# Designing a minibinder for a DUF5110 domain-containing protein

Target, a DUF5110 domain-containing protein from Rhabditida: MREDPITLYIATNAKGDFANGTIYLDDGETYSYKKGEYAYWGIIFKKEHDYLHTIINKNLDKKGTLDSDIQIDKIIIRGAKFYPRTAHIYLDDFNPEPLDFEHDRETHVMEIKSPNAYITRDFRIDLHS

Starting binder: QLGGRLYAIILANEKDEEGRFSLLYDPRKYPEEEFRKRALELADERAPEYREIVEEILDDIFR

Folding the sequences together gives this model.
């Protein structure tokens, strides 16, 4: 059992246009960093335009080659002061998949459902307003 | 039951654009009380204006 799914919480700045964080994974051994058996990835939430916000996962250290089957299966954005009509995930640049989401306009909490994105692989979620 | 589910928290940090504030909760590695303490200490250090939001997230994780 290696599918330990992640619920990702994003707390934005006051404007609701930015959040930035990193995730470090290893295999639990103290020598993993020295042997490249780790993964270091960055997740950025950003307002690109009035009509587009993105969540992007990028590899921050290519020397860390750990490939994990851990998936993000829920994303909760606190501070979602925008009103997307659609959400799509790009696991590559060419084939977006639609995502379901819920948005509480009173609390500004958005839940993106089942993106099923691997934490150690590139992805982009587009939230179009 | 939280066994096997991970929780990642990312925050806006306008002073540190490298995005070094991140917490990953693995219930196999941390008791709840220890994780809460670490999360709030890190929030106070890196993003003190968001301490209350972090508390709300922790309450949601551990309800």
């Amino acid at each position: 059992m290696r599918e330990d799914p992640i619920t990702l919480y994003i707390a934005t700045n006051a404007k609701g246009d930015f959040a930035n964080g990193t995730i470090y994974l290893d295999d639990g051994e103290t020598y993993s960093y020295k042997k490249g058996e780790y993964a270091y990835w960055g997740i950025i939430f950003k307002k690109e335009h009035d009509y587009l916000h993105t969540i992007i996962n990028k590899n921050l250290d290519k020397k860390g080659t750990l490939d994990s089957d851990i998936q993000i299966d829920k994303i909760i954005i606190r501070g979602a002061k925008f009103y997307p009509r659609t959400a799509h995930i790009y696991l590559d640049d060419f084939n977006p998949e639609p995502l379901d989401f819920e948005h509480d306009r009173e609390t500004h909490v958005m839940e993106i459902k089942s993106p099923n994105a691997y934490i150690t692989r590139d992805f982009r979620i587009d939230l179009h307003s | 039951q939280l066994g096997g589910r991970l929780y990642a928290i990312i925050l806006a940090n306008e002073k540190d654009e490298e995005g070094r504030f991140s917490l990953l909760y693995d219930p196999r590695k941390y008791p709840e009380e220890e994780f809460r303490k670490r999360a709030l200490e890190l929030a106070d250090e890196r993003a003190p204006e968001y301490r209350e939001i972090v508390e709300e997230i922790l309450d949601d994780i551990f309800r």

All structures and binding effects here are computed predictions, not experimental findings.

## Helix 2, strand 1 and a binder loop

Round 1. Binder E56, in helix 2, forms a salt bridge with target R78. In which direction does E56K push binding?

Prediction: Downward, and the starting design remains the current lead. The complex cannot be modelled reliably, so the new contacts are unknown. Lysine would presumably replace attraction to R78 with repulsion.

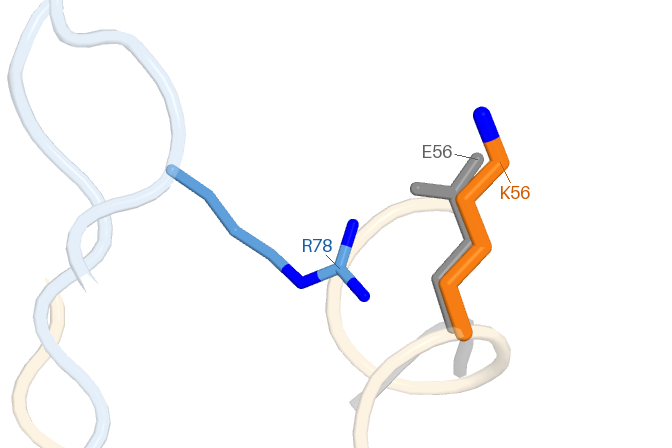
E56K near target R78, with the old side chain gray, the new one orange and the target residue blue. Dashes in these pictures mark polar contacts in a single prediction; the description keeps to bonds found in a majority of the models.

Round 2. Binder I9, in strand 1, only grazes target Y9. Does I9L leave affinity intact?

Prediction: No, affinity increases, and this becomes the current lead. Leucine also just grazes Y9. Binder A12 gains contact with target A19 while binder I10 loses target I10, which does not clearly explain the gain.

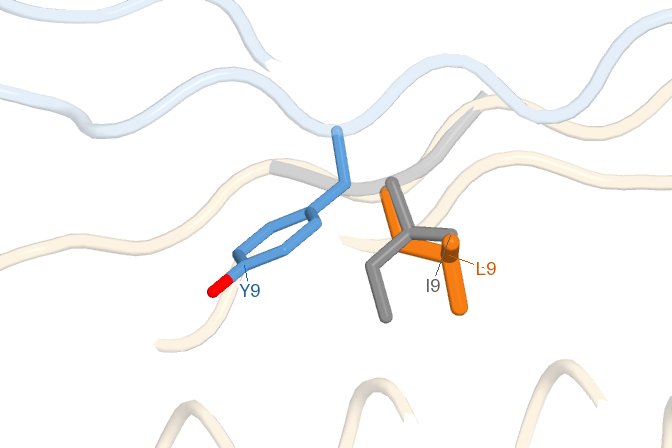
I9L beside target Y9.

Round 3. Binder D16, in a loop, has no lasting target contact. Should I expect D16T to change binding?

Prediction: Yes, for the worse, so it is dropped. Threonine makes no lasting contact either, and although binder L24 gains target I6, the contacts leave the decline unexplained.

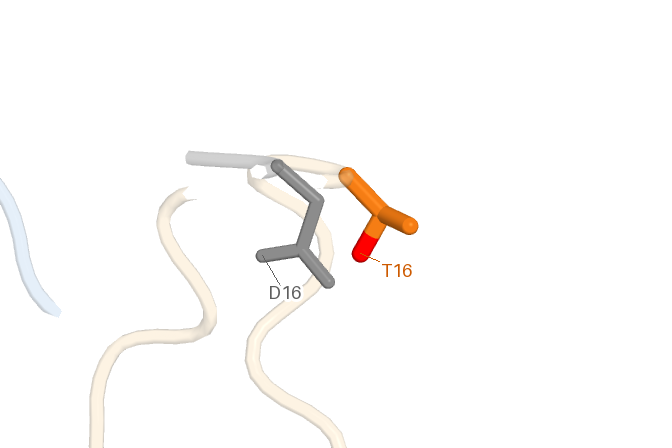
D16T, with no target residue close enough to draw.

## Along strand 1 and the face of helix 2

Round 4. Binder L6, in strand 1, rests against target I6 and I70 and makes backbone hydrogen bonds with target P5 and T7. Binder I61, in helix 2, leans on target Y9. Which way does L6W+I61L push binding?

Prediction: Downward, and the current lead stays. Tryptophan adds target D4 and L25 but loses the backbone bond to P5, while L61 hardly reaches Y9. Disturbed strand pairing or looser helix packing could be responsible.

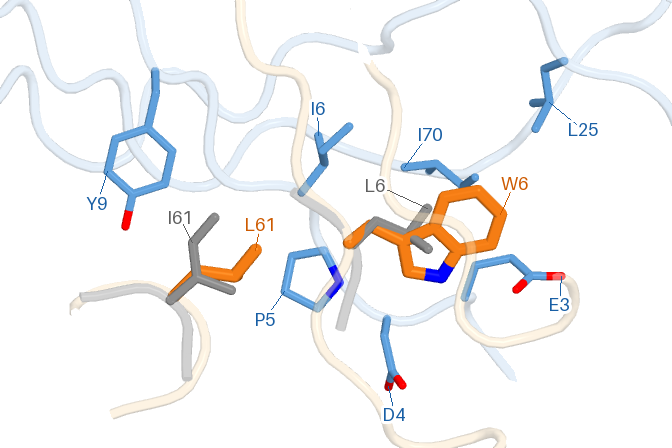
L6W+I61L with target E3, D4, P5, I6, Y9, L25 and I70.

Round 5. Binder L11, in strand 1, contacts target A11, while binder P31 sits in a loop with no lasting target contact. Does L11V+P31S leave affinity intact?

Prediction: No, affinity rises, and both substitutions are carried forward. Valine keeps the A11 contact, serine adds none, and binder R5 now lies against target P5. Valine generally suits strands, but neither substitution can be credited alone.

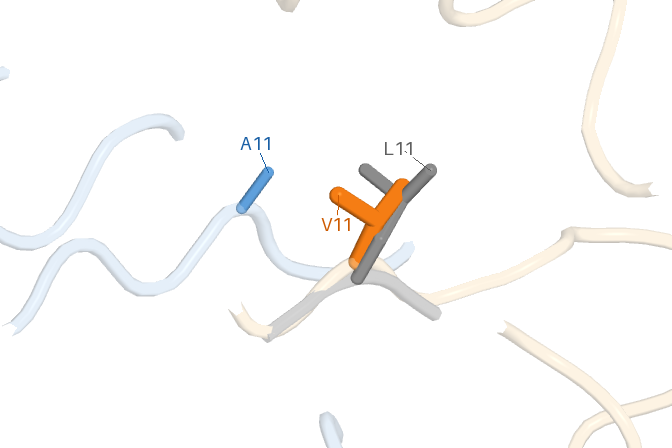
L11V beside target A11.

Round 6. Binder A8 and I10 pair strand 1 with the target backbone at T7, Y9 and A11. A8 also touches target I6 and I23, and I10 touches target L8, A19, N20, G21 and I43. Should I expect A8L+I10W to change binding?

Prediction: Yes, greatly for the worse, and the pair is discarded. The backbone bonds survive, but L8 of the binder trades target I6 for target L8, and W10 loses A19. Binder V11 and S22 also lose contacts. The added bulk may crowd a closely fitted surface.

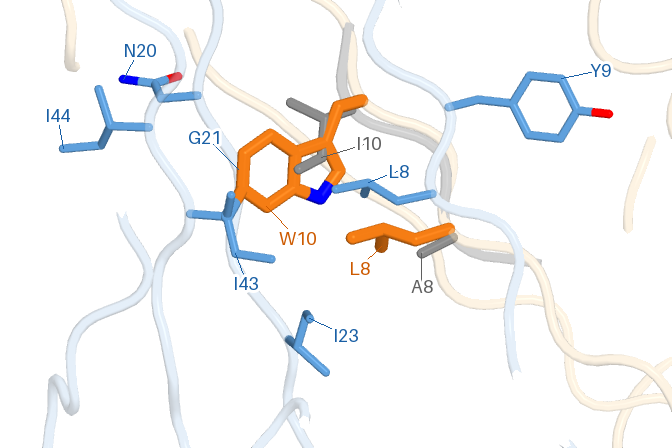
A8L+I10W with target L8, Y9, N20, G21, I23, I43 and I44.

Round 7. Binder L9, in strand 1, brushes target Y9. In which direction does L9I push binding?

Prediction: Upward, giving a new current lead. The contact with Y9 stays marginal. This reverses round 2, yet both are predicted gains. The background now includes V11 and S31, which might matter, but the contacts establish no preference between leucine and isoleucine.

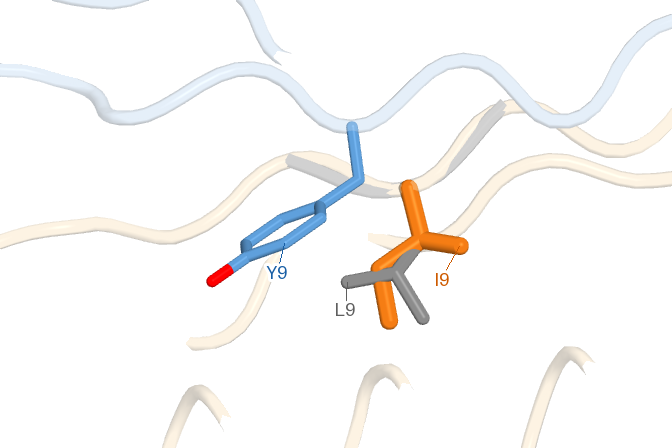
L9I beside target Y9.

Round 8. Binder I61, in helix 2, sits against target Y9. Does I61N leave affinity intact?

Prediction: No, affinity drops sharply, and isoleucine stays. Asparagine hydrogen-bonds to Y9 instead of packing against it, and binder residues 4 to 6 lose contacts with target R2 and P5. A polar bond seems a poor exchange for snug hydrophobic cover of the tyrosine ring.

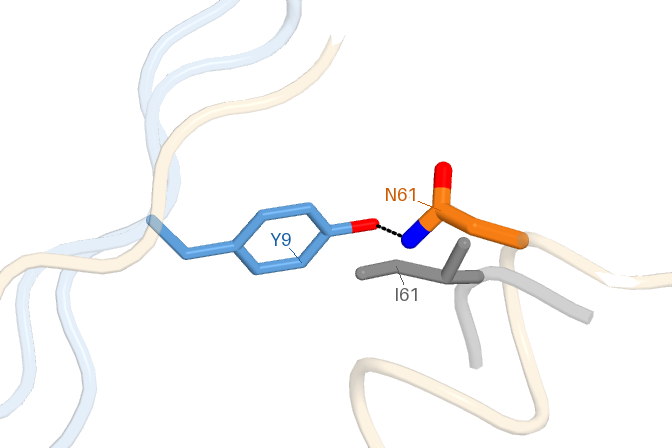
I61N beside target Y9.

## The binder's loops and strand 2

Round 9. Binder R5, in the loop before strand 1, touches target P5, hydrogen-bonds to target T7 and forms a salt bridge with target D73. Should I expect R5H to change binding?

Prediction: Yes, for the better, and H5 joins the current lead. Histidine keeps all these partners, now meeting D73 through a hydrogen bond. Binder I10 trades target L8 for target I10, and binder L24 gains target I23. A compact ring may serve this site with less flexibility to give up than arginine.

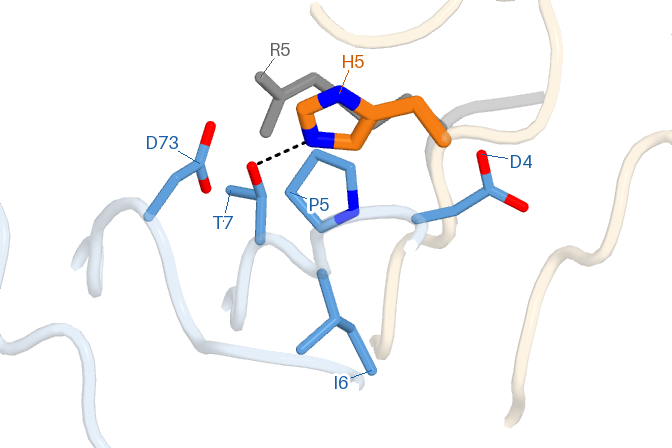
R5H with target D4, P5, I6, T7 and D73.

Round 10. Binder S22, in strand 2, lies against target G21 and hydrogen-bonds to both the side chain and backbone of target T22. Which way does S22E push binding?

Prediction: Steeply downward, so serine stays. Glutamate still bonds to T22 but loses its backbone and the G21 contact, and binder L24 loses target I23. A short hydroxyl side chain probably fits this close approach better than a long, charged one.

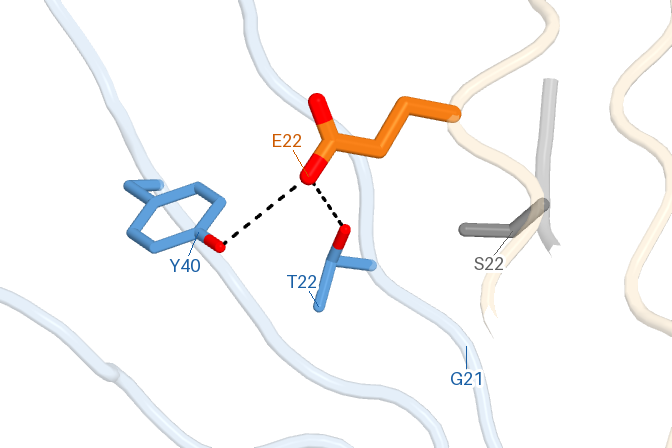
S22E with target G21, T22 and Y40.

Round 11. Binder E18, in a loop, lightly touches target F18 and N20. Does E18V leave affinity intact?

Prediction: No, affinity falls, and the substitution is dropped. Valine has no lasting target contact, and binder G4, L6 and D26 lose their contacts with target R2. A branched hydrophobic residue may suit this loop poorly, though the link to those losses is unclear.

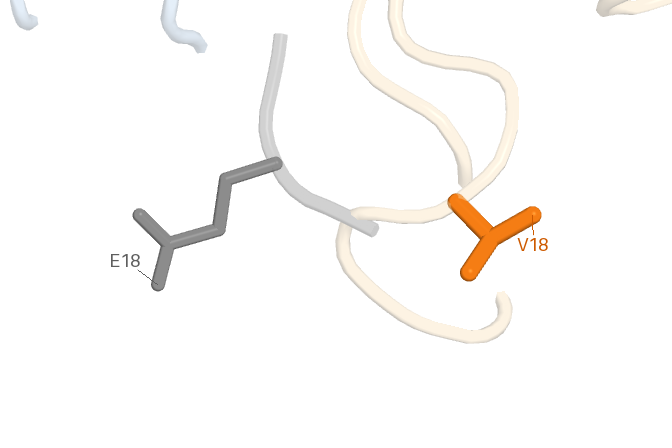
E18V, with the old binder laid onto the new pose and no target residue close enough to draw.

Round 12. Binder A12, just past strand 1, makes a backbone hydrogen bond with target A11 and nestles against target T12, N13 and A19. Binder R28, in a loop, forms a salt bridge with target D4 and touches the like-charged target R2. Should I expect A12I+R28H to change binding?

Prediction: Yes, much for the worse, and neither is kept. I12 loses A11, T12 and N13, lying instead against target F18, A19 and N20. H28 only skims D4. Either substitution could contribute.

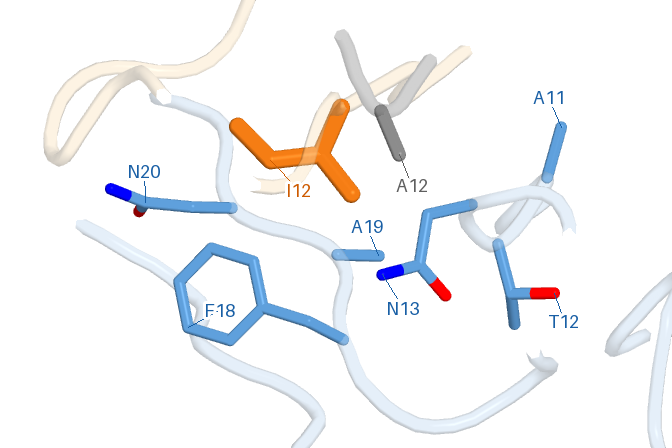
A12I with target A11, T12, N13, F18, A19 and N20.

Round 13. Binder E18 sits at the fringe of target F18 and N20. In which direction does E18H push binding?

Prediction: Nowhere; it stays about level, and the current lead is retained. Histidine keeps the same faint contacts. Together with round 11, this suggests that polarity or shape matters more here than negative charge.

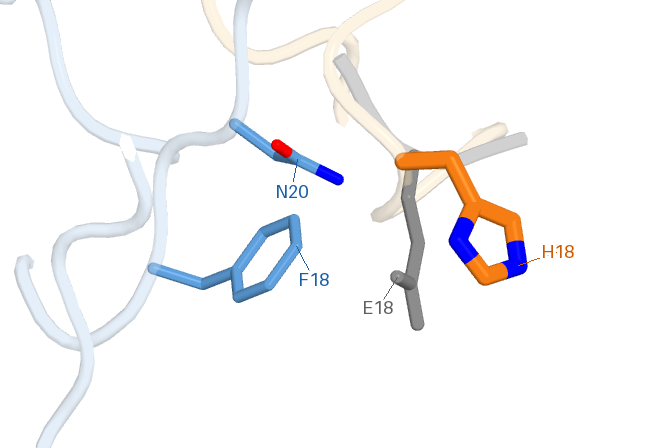
E18H with target F18 and N20.

Round 14. Binder A12 bonds to the backbone of target A11 and fits against target T12, N13 and A19. Does A12V leave affinity intact?

Prediction: No, affinity drops sharply, and alanine stays. Valine keeps A11 and A19 but, like isoleucine, gives up T12 and N13 and picks up target F18. The site appears too tight for a branched side chain.

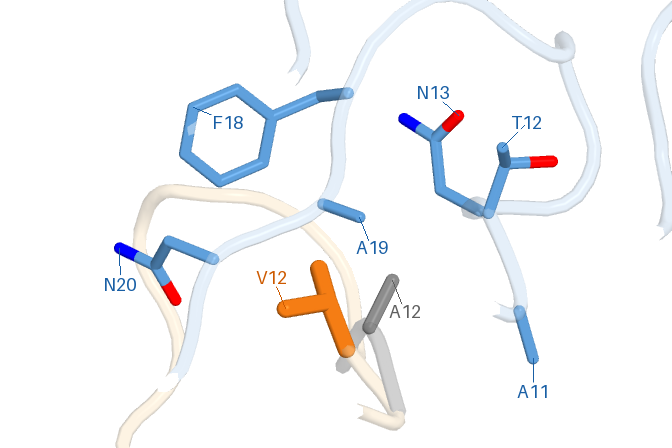
A12V with target A11, T12, N13, F18, A19 and N20.

## Strand 1 and the target's N-terminal region

Round 15. Binder L6 touches target R2, I6 and I70 while pairing with the backbone of target P5 and T7. Should I expect L6V to change binding?

Prediction: Yes, substantially for the worse, so leucine stays. Valine preserves the pairing and the I6 contact but loses R2 and I70, and binder H5 loses its bond to target D73. Valine is probably too short to span this patch.

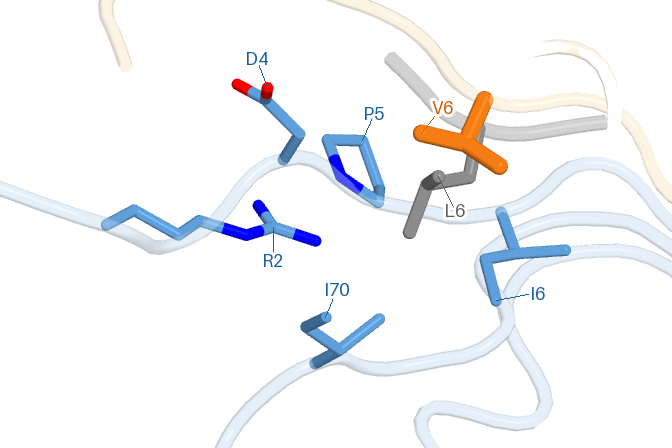
L6V with target R2, D4, P5, I6 and I70.

Round 16. Binder I10 pairs with the backbone of target Y9 and A11 and contacts target I10, N20, G21 and I43. Binder R28 meets target R2 and D4. Which way does I10M+R28A push binding?

Prediction: Far downward, and the pair is discarded. Methionine keeps the old contacts and adds target L8 and A19, while alanine makes no lasting contact. Losing the D4 salt bridge or isoleucine's strand-favoring shape could outweigh the extra packing, but the effects cannot be separated.

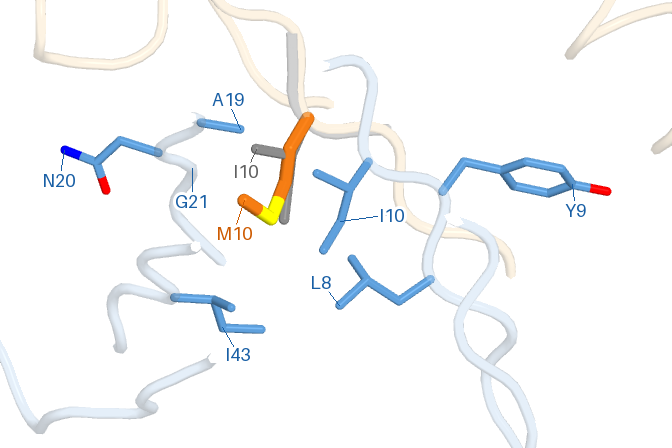
I10M with target L8, Y9, I10, A19, N20, G21 and I43.

Round 17. Binder R28 lies near opposite charges, the acidic target D4 and the basic target R2. Does R28E leave affinity intact?

Prediction: Yes, affinity is about the same, and the current lead stays. Glutamate forms a salt bridge with R2 and sits close to the like charge of D4. Attraction and repulsion seem simply to swap partners.

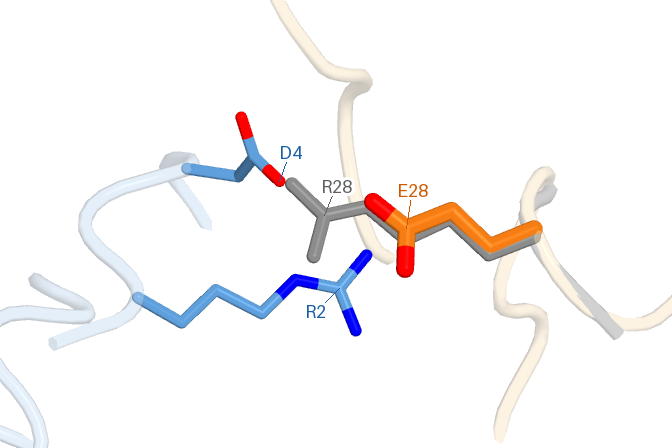
R28E with target R2 and D4.

## What this target wants from a binder

The best design carries R5H+L11V+P31S, with isoleucine restored at position 9. It is predicted to bind far better than the starting binder, and its interface is modelled with confidence.

Best design: QLGGHLYAIIVANEKDEEGRFSLLYDPRKYSEEEFRKRALELADERAPEYREIVEEILDDIFR

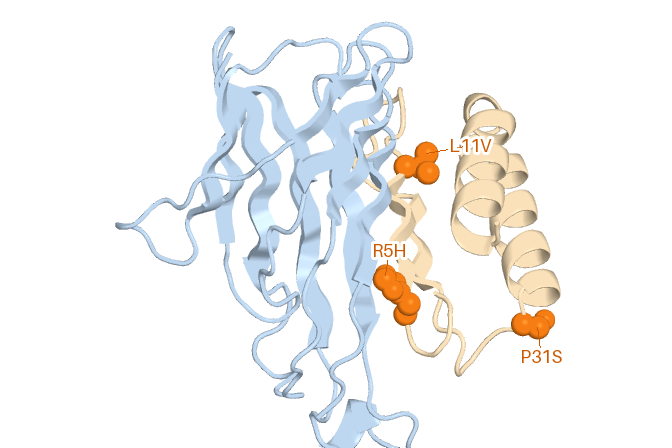
The final complex, with the target pale blue, the binder pale orange and side chains that differ from the start as orange spheres.

The predictions favor a binder strand whose residues 6, 8, 10 and 12 pair with the target backbone from P5 to A11. Side chains should fit closely: leucine at binder 6 to reach target I6 and I70, and alanine at 12 against target T12 and N13. Binder A8 and I10 are the safer choices, though their replacements were tested only in pairs, as were the retained V11 and S31.

Around that strand, the predictions favor histidine at binder 5 for target T7 and D73, and a small serine at 22 for target T22. Helix 2 does best with an acid at 56 facing target R78 and isoleucine at 61 covering target Y9. Binder 28 accepts arginine or glutamate beside target R2 and D4, and binder 18 accepts glutamate or histidine.

The predictions disfavor shortening binder 6, branching at 12, threonine at 16, valine at 18, a long acid at 22, a positive charge at 56 and a polar amide at 61. Extra contacts alone do not ensure better predicted binding.